The surface that the binder covers belongs to a PAS domain S-box protein from Chloroflexota. PAS domains are widespread sensory and signalling modules. This face combines β-strands, whose backbones can pair with another strand, with helices that offer greasy side chains, and charged residues of both signs are scattered among them. The binder is a 90-residue minibinder. Every structure and every outcome below comes from computer modelling; nothing was measured at the bench.

Target sequence: MNLHGKGQATEKSPYDASNELYQALFEQAADGIFIADAQGKYVEVNRCGCEMLGYTREEILALSMADLIPDEDVPLELDTLRASGTLLKERRLRCKDGRLLPVEISARVATASIRVTRIATCD

Starting binder sequence: MLFIILLSPPSPEAGEAEEEARRAAENATERIPVRYRSRETGEEREVVFAKDARGRLYPDPGPDDDLRERYRDARARYREALGDLLSAFL

In silico complex, binder last:
Amino acid sequence: MNLHGKGQATEKSPYDASNELYQALFEQAADGIFIADAQGKYVEVNRCGCEMLGYTREEILALSMADLIPDEDVPLELDTLRASGTLLKERRLRCKDGRLLPVEISARVATASIRVTRIATCD
Amino acid sequence: MLFIILLSPPSPEAGEAEEEARRAAENATERIPVRYRSRETGEEREVVFAKDARGRLYPDPGPDDDLRERYRDARARYREALGDLLSAFL
């Protein structure tokens, strides 16, 4: 019942285990998932993100979004992302071994961090 | 304020998208429906994640005939759902 995504049950829905759903979505997605702060510094990365780029988690957390953009490519425009709230773009990112990996980047602003923080703490 | 960033391989060719969708469907050992609220519209929506034997979650295009177009739609819904779900829990 819980992993069936049914919110219509009279009992607590699968979404009541929402921290487990977050952990599964974050760590198990086949896409790389990165979380960055307002300055673009990485604060989290999932396993796929590390594997795609060849960095460890600790290495990613020492980097910012700009560090992965090749010097000759157009710089990130974080102000544009902040204003529009979303971004979908194809870019090349620098892997640890120096390869440039073509990727599709879907980025968005997260505005509900207070709620997620409480759920993680309580569980 | 945080940014959520999803990185995917580019999908440059239609044939590759269809083959990727077929492979994902063949490898799936579990399908997980998840309800979420669209940030853009406020509408309650449902997305289905396919899960393989390694535990990785993929877009599920469903069983219908036009896998190429449906896989593109599934990727778009997958991306929207991940962003909205992660945003709700960050």

In the starting model, the binder's first strand does much of the work. Its backbone hydrogen-bonds with two stretches of the target, one at G32, F34, A36 and A38, the other at E104, S106, R108 and A110. The binder's second helix adds L86, which sits against target Y22, F26 and I33, and R75 and R79, which form salt bridges with target E104. Each trial below alters the incumbent, the best design so far, and replaces it only if the prediction improves.

Trial 1 makes the substitutions P9N/E30V, both on binder strands. The modelled interface is essentially unchanged, so the starting design remains the incumbent. P9 grazes target D31 and E104, while N9 keeps only the light touch on E104. V30 gains a slight contact with target C122, where E30 had none that lasted. Such marginal contacts probably carry little weight either way.

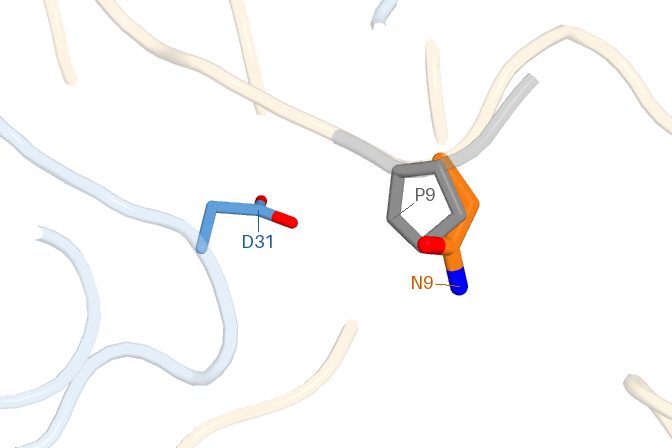
Close-up of P9N, with the old side chain in gray, the new one in orange and target residue D31 in blue. Here and below, any dashes link polar atoms that lie close in one sampled model; the text follows the consensus of the predictions, so the two can differ.

Trial 2 tests F49K/Y78L, one substitution on the binder's third strand and one on its second helix. Together they are predicted to diminish binding, and the incumbent stays. F49 rests against target L25, and Y78 lies against target D31. The replacements are not placed reliably enough for their contacts to be read. Lysine's charge is probably a poor match for greasy L25, but the pair does not show which change does the harm.

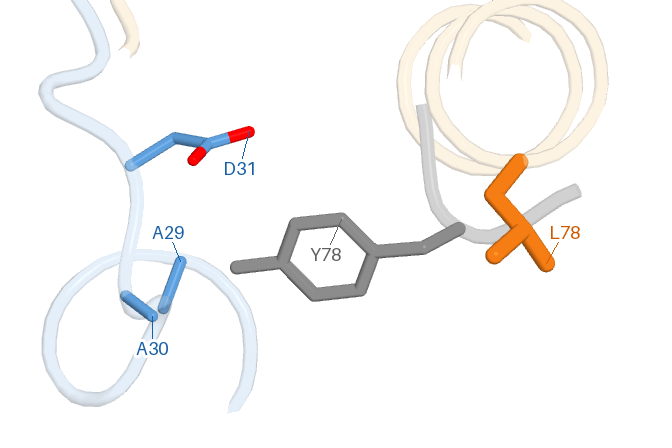
Close-up of Y78L, with target residues A29, A30 and D31.

Trial 3 pairs R39L, in a binder loop, with G83T, on the second helix. The prediction does not move, and the incumbent is kept. R39 sits near target R108, a pairing of like charges; L39 removes it and only brushes R108. T83 nestles against that same arginine, which G83 hardly reached. Relieving the repulsion might be expected to help, yet no gain appears.

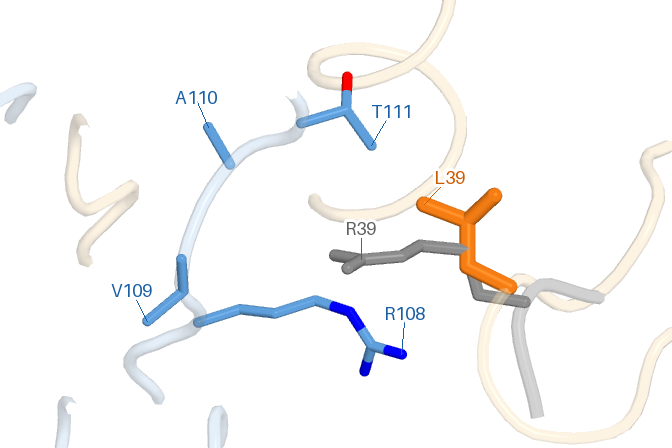
Close-up of R39L, with target residues R108, V109, A110 and T111.

Trial 4 trades one greasy side chain for another at two sites, I4L on the first strand and L90V in the end loop. The modelled interface holds level, and the incumbent stands. L4 preserves the backbone hydrogen bond with target R108 but leans on R108 rather than A110. V90 gives up target Y22, I35 and V116 for A112. Since polarity is unchanged at both sites, a similar result is plausible.

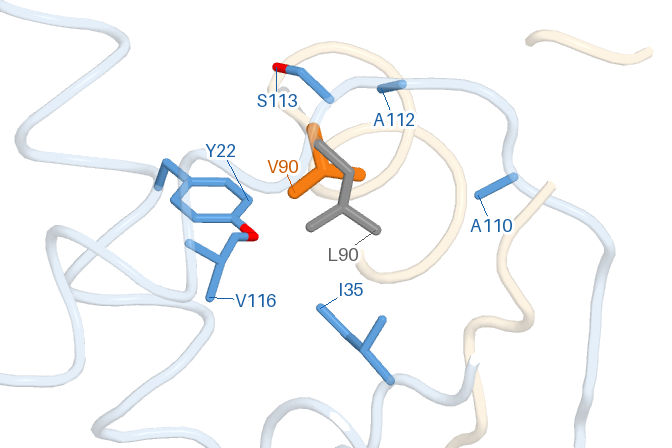
Close-up of L90V, with target residues Y22, I35, A110, A112, S113 and V116.

Trial 5 introduces P10A/R54D, both in binder loops. The modelled interface improves, and this design becomes the incumbent. P10 lies against target P102 and V103. A10 keeps both, reaches E90 as well, and adds a backbone hydrogen bond with P102, probably because alanine lacks the ring that restricts proline's backbone. D54 makes only faint contact with target Q28 and R47, where R54 had no steady partner. The two changes arrive together, so the credit remains shared.

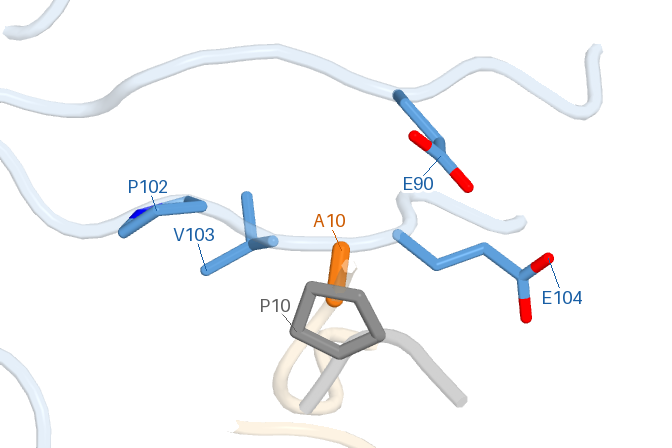
Close-up of P10A, with target residues E90, P102, V103 and E104.

Trial 6 changes a single residue of the second helix, G83H. It is predicted to boost binding, and the new design takes over as incumbent. G83 has no side chain and hardly meets target R108. The side chain of H83 hydrogen-bonds to both the backbone and the side chain of target S106, and also covers A107 and R108. A polar ring that can bond to a serine is a likely reason for the gain. Elsewhere, binder E80 now forms a salt bridge with target R108.

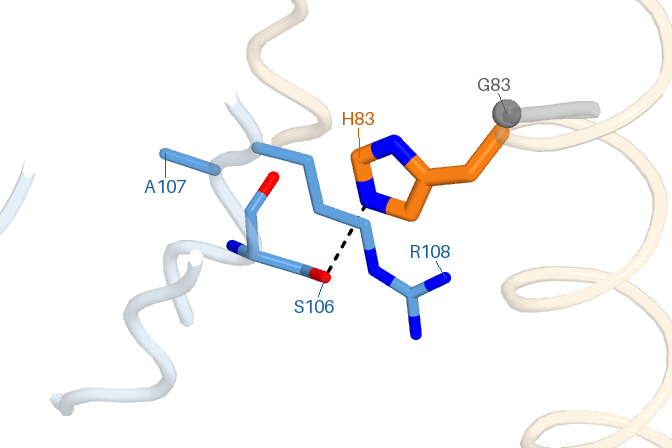
Close-up of G83H, with target residues S106, A107 and R108.

Trial 7 combines A10P, which restores the original proline, with F89R in the end loop. The modelled interface deteriorates, so the incumbent is retained. P10 loses the backbone hydrogen bond with target P102 and the contact with E90. R89 gains a hydrogen bond to target N19 and still touches Y22, but no longer covers S18. The lost backbone bond fits the decline, though the swap of an aromatic ring for a charge may contribute too.

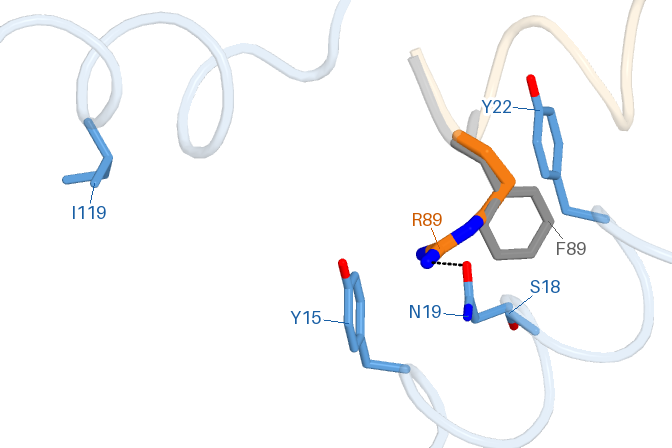
Close-up of F89R, with target residues Y15, S18, N19, Y22 and I119.

Trial 8 places I5W on the first strand and L57R on the fourth. Binding is predicted to weaken, and the incumbent survives. W5 keeps the backbone bond with target F34 and even adds L76, I105 and A107 to its neighbours. R57 keeps its backbone bonds with target Q28 and A30, but its side chain abandons L25 and Q28. Putting a charge where a greasy residue met L25 is one likely cost; the bulk of W5 cannot be ruled out as another.

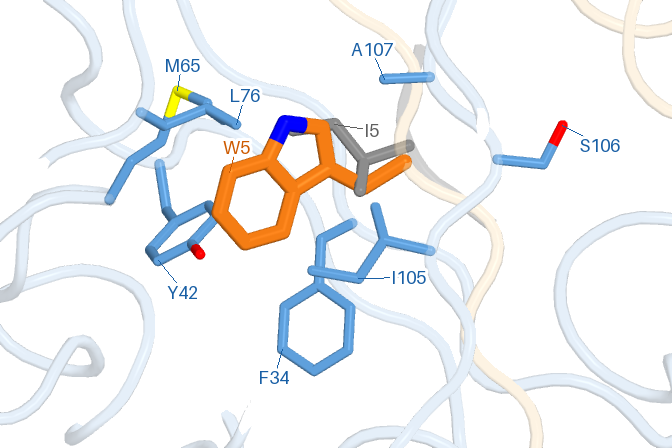
Close-up of I5W, with target residues F34, Y42, M65, L76, I105, S106 and A107.

Trial 9 returns to the loop with R39M alone. The outcome is a tie, and the incumbent is unchanged. In this design R39 only skims target T111, and M39 has no lasting contact at all. A side chain with so little to hold probably matters little here.

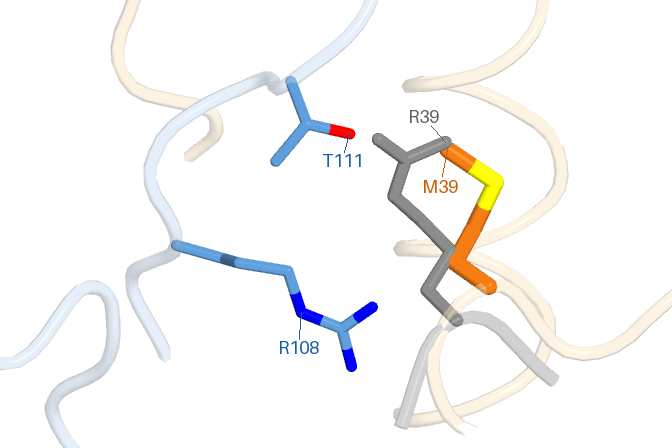
Close-up of R39M, with target residues R108 and T111.

Trial 10 enlarges two first-strand residues through L6W/S8V. The modelled interface worsens, leaving the incumbent in place. W6 still meets target I33 and holds its backbone bond with S106, while also touching D31. V8 likewise keeps its backbone bond with target E104. Meanwhile, binder R79 loses its salt bridge with E104. That lost charge pairing may explain part of the drop, but neither substitution can be singled out.

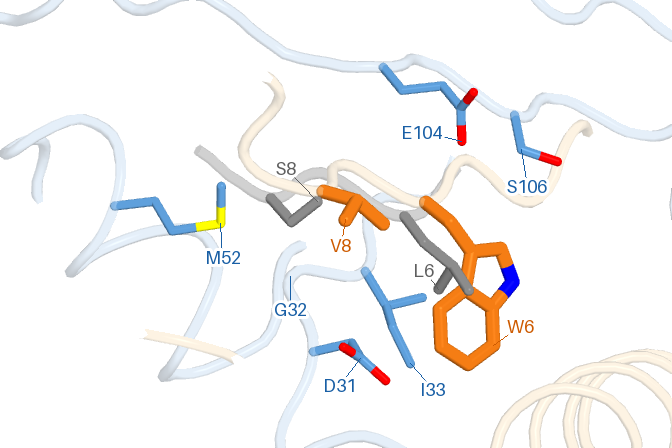
Close-up of L6W and S8V, with target residues D31, G32, I33, M52, E104 and S106.

Trial 11 joins E13V, on the first helix, to L86W, on the second. This pair is predicted to diminish binding by a large margin, and the incumbent remains. Residue 13 has no steady target contact before or after. W86 still reaches target Y22 and F26 but loses I33, and the salt bridge between binder E80 and target R108 disappears too. Tryptophan's size may be too much for the space leucine fills, although the pairing leaves that unproven.

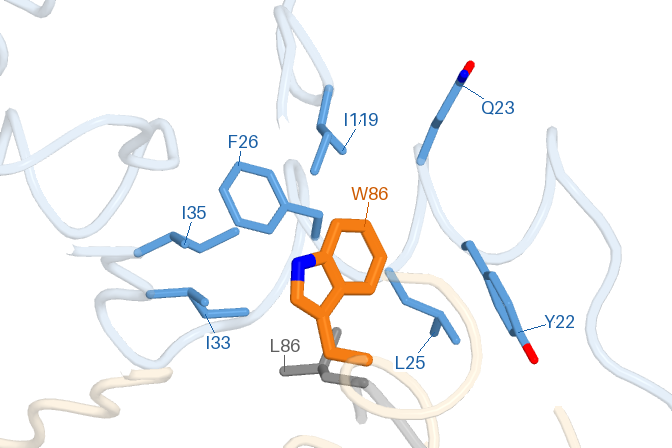
Close-up of L86W, with target residues Y22, Q23, L25, F26, I33, I35 and I119.

Trial 12 applies F3W/L6T to the first strand. The prediction is about level, and the incumbent carries on. W3 keeps the backbone bond with target A36 and still covers L81, R82 and V109; it gives up D37, A38 and L78 but picks up G85, A107 and R108. T6 keeps its backbone bond with target S106 and loses I33. One large aromatic ring replacing another plausibly accounts for the tolerance at position 3.

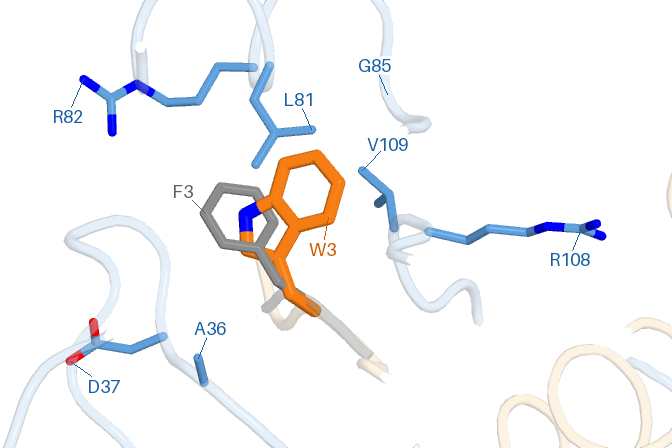
Close-up of F3W, with target residues A36, D37, L81, R82, G85, R108 and V109.

Trial 13 trims two side chains with S8A, on the first strand, and R75L, on the second helix. Predicted binding falls, and the incumbent is not replaced. A8 preserves the backbone bond with target E104. R75, which in this design forms a salt bridge with target D31, gives way to a leucine with no steady contact. Binder R79 turns to D31 instead and leaves S106. Losing a positive charge beside an acidic residue is the likelier cause.

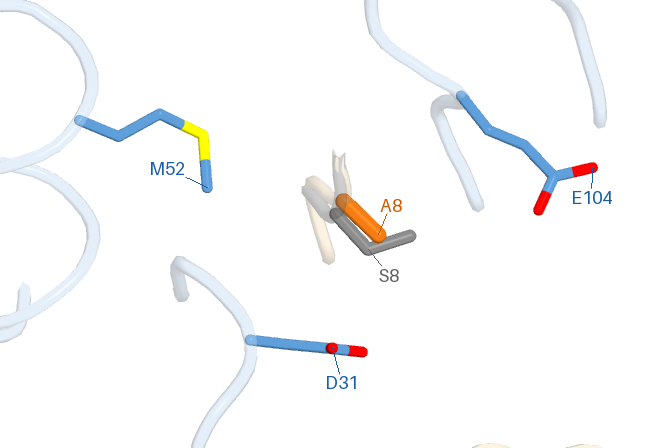
Close-up of S8A, with target residues D31, M52 and E104.

Trial 14 alters T29V, on the second strand, and L67E, on the second helix. The modelled interface gets better, and the result is the new incumbent. Neither position has a steady target contact before or after. The one recorded shift is that binder F89 now also touches target N19, which hardly explains the gain.

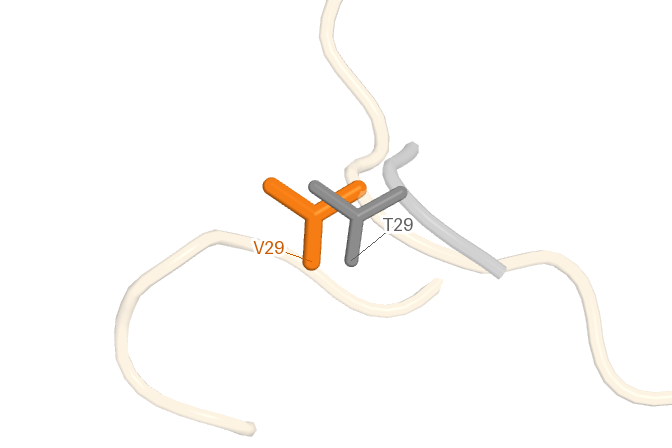
Close-up of T29V, with no target residue near enough to be drawn.

Trial 15 also works away from the target, with I32L on the second strand and D64G in a loop. It is predicted to boost binding, and the incumbent changes accordingly. None of the four side chains involved, old or new, holds a target residue, so the contacts offer no explanation.

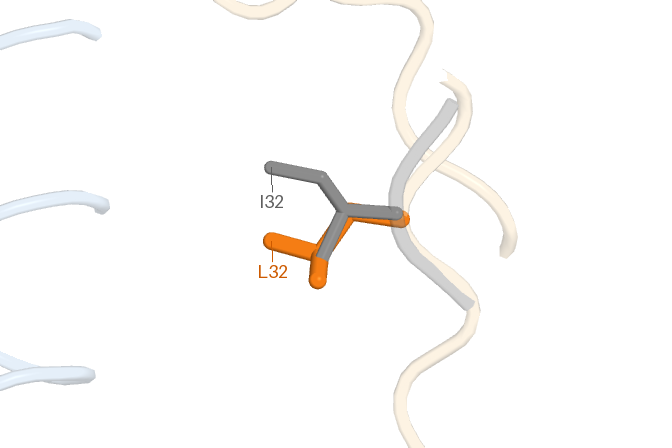
Close-up of I32L, with no target residue near enough to be drawn.

Trial 16 revisits two earlier sites with A10M/H83Y. The modelled interface declines, and the incumbent keeps its place. On paper the contacts grow: M10 retains everything A10 had and adds target E104, while Y83 keeps its hydrogen bonds to S106 and gains one to the backbone of A107. Binder R75, however, swaps target D31 for E104, and R79 leaves S106. These shifts do not settle why the prediction drops.

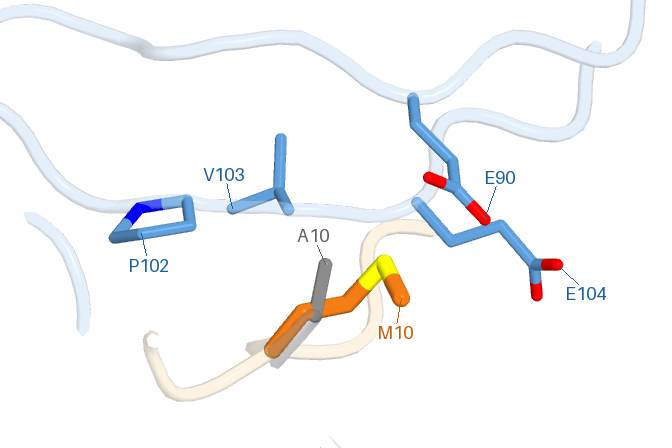
Close-up of A10M, with target residues E90, P102, V103 and E104.

Trial 17 makes two loop substitutions, S11G/A88P. The modelled interface improves, and this design becomes the incumbent. G11 grazes target P102 much as S11 did, and P88 adds only a light touch on S113. Binder F3 even loses its packing against target A36. The contacts leave the gain unexplained.

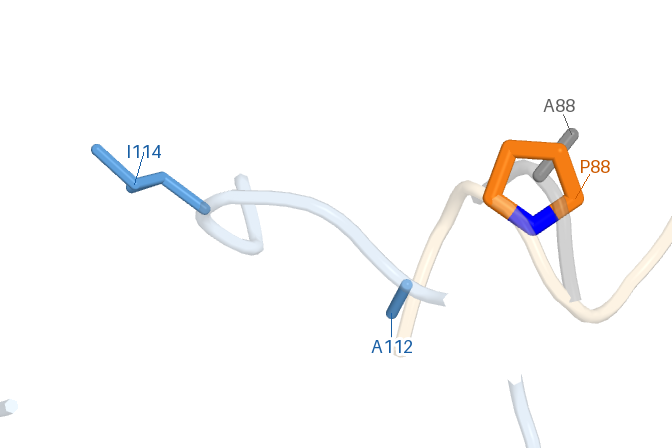
Close-up of A88P, with target residues A112 and I114.

The design from trial 17 is the overall best, and its predicted interface is far better than that of the start. It carries P10A, S11G, T29V, I32L, R54D, D64G, L67E, G83H and A88P.

Final binder sequence: MLFIILLSPAGPEAGEAEEEARRAAENAVERLPVRYRSRETGEEREVVFAKDADGRLYPDPGPGDDERERYRDARARYREALHDLLSPFL

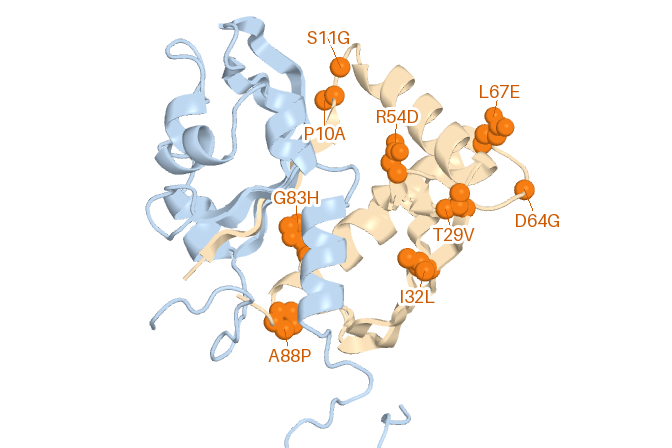
The whole final complex, with the target pale blue, the binder pale orange and the side chains that differ from the start shown as orange spheres.

What this target wants, as far as the predictions show, is first a strand that pairs with its own. Binder residues 1 to 8 supply those backbone bonds, and several side chains there can vary: position 3 accepts either large aromatic, and position 4 either isoleucine or leucine. Keeping the backbone bonds is not sufficient, since the pairs containing I5W, L6W, S8V or S8A all fared worse.

Around target L25, Y22, F26 and I33, the predictions favor greasy side chains: F49, L57 and L86. Charge at 49 or 57, and tryptophan at 86, appeared only in losing pairs, so they are best avoided, though not individually condemned. Near the acidic D31 and E104, arginines at 75 and 79 suit the target's charge.

Position 83 offers the clearest lesson, because G83H was tested alone: a histidine that hydrogen-bonds to target S106 is favored, while threonine brought no gain and tyrosine came in a losing pair. At position 10, small alanine looks preferable to proline or methionine, again judged only from pairs. Position 39 tolerates arginine, leucine or methionine, so effort is better spent elsewhere. Finally, some predicted gains came from pairs with little or no target contact, a reminder that contacts alone do not account for every outcome.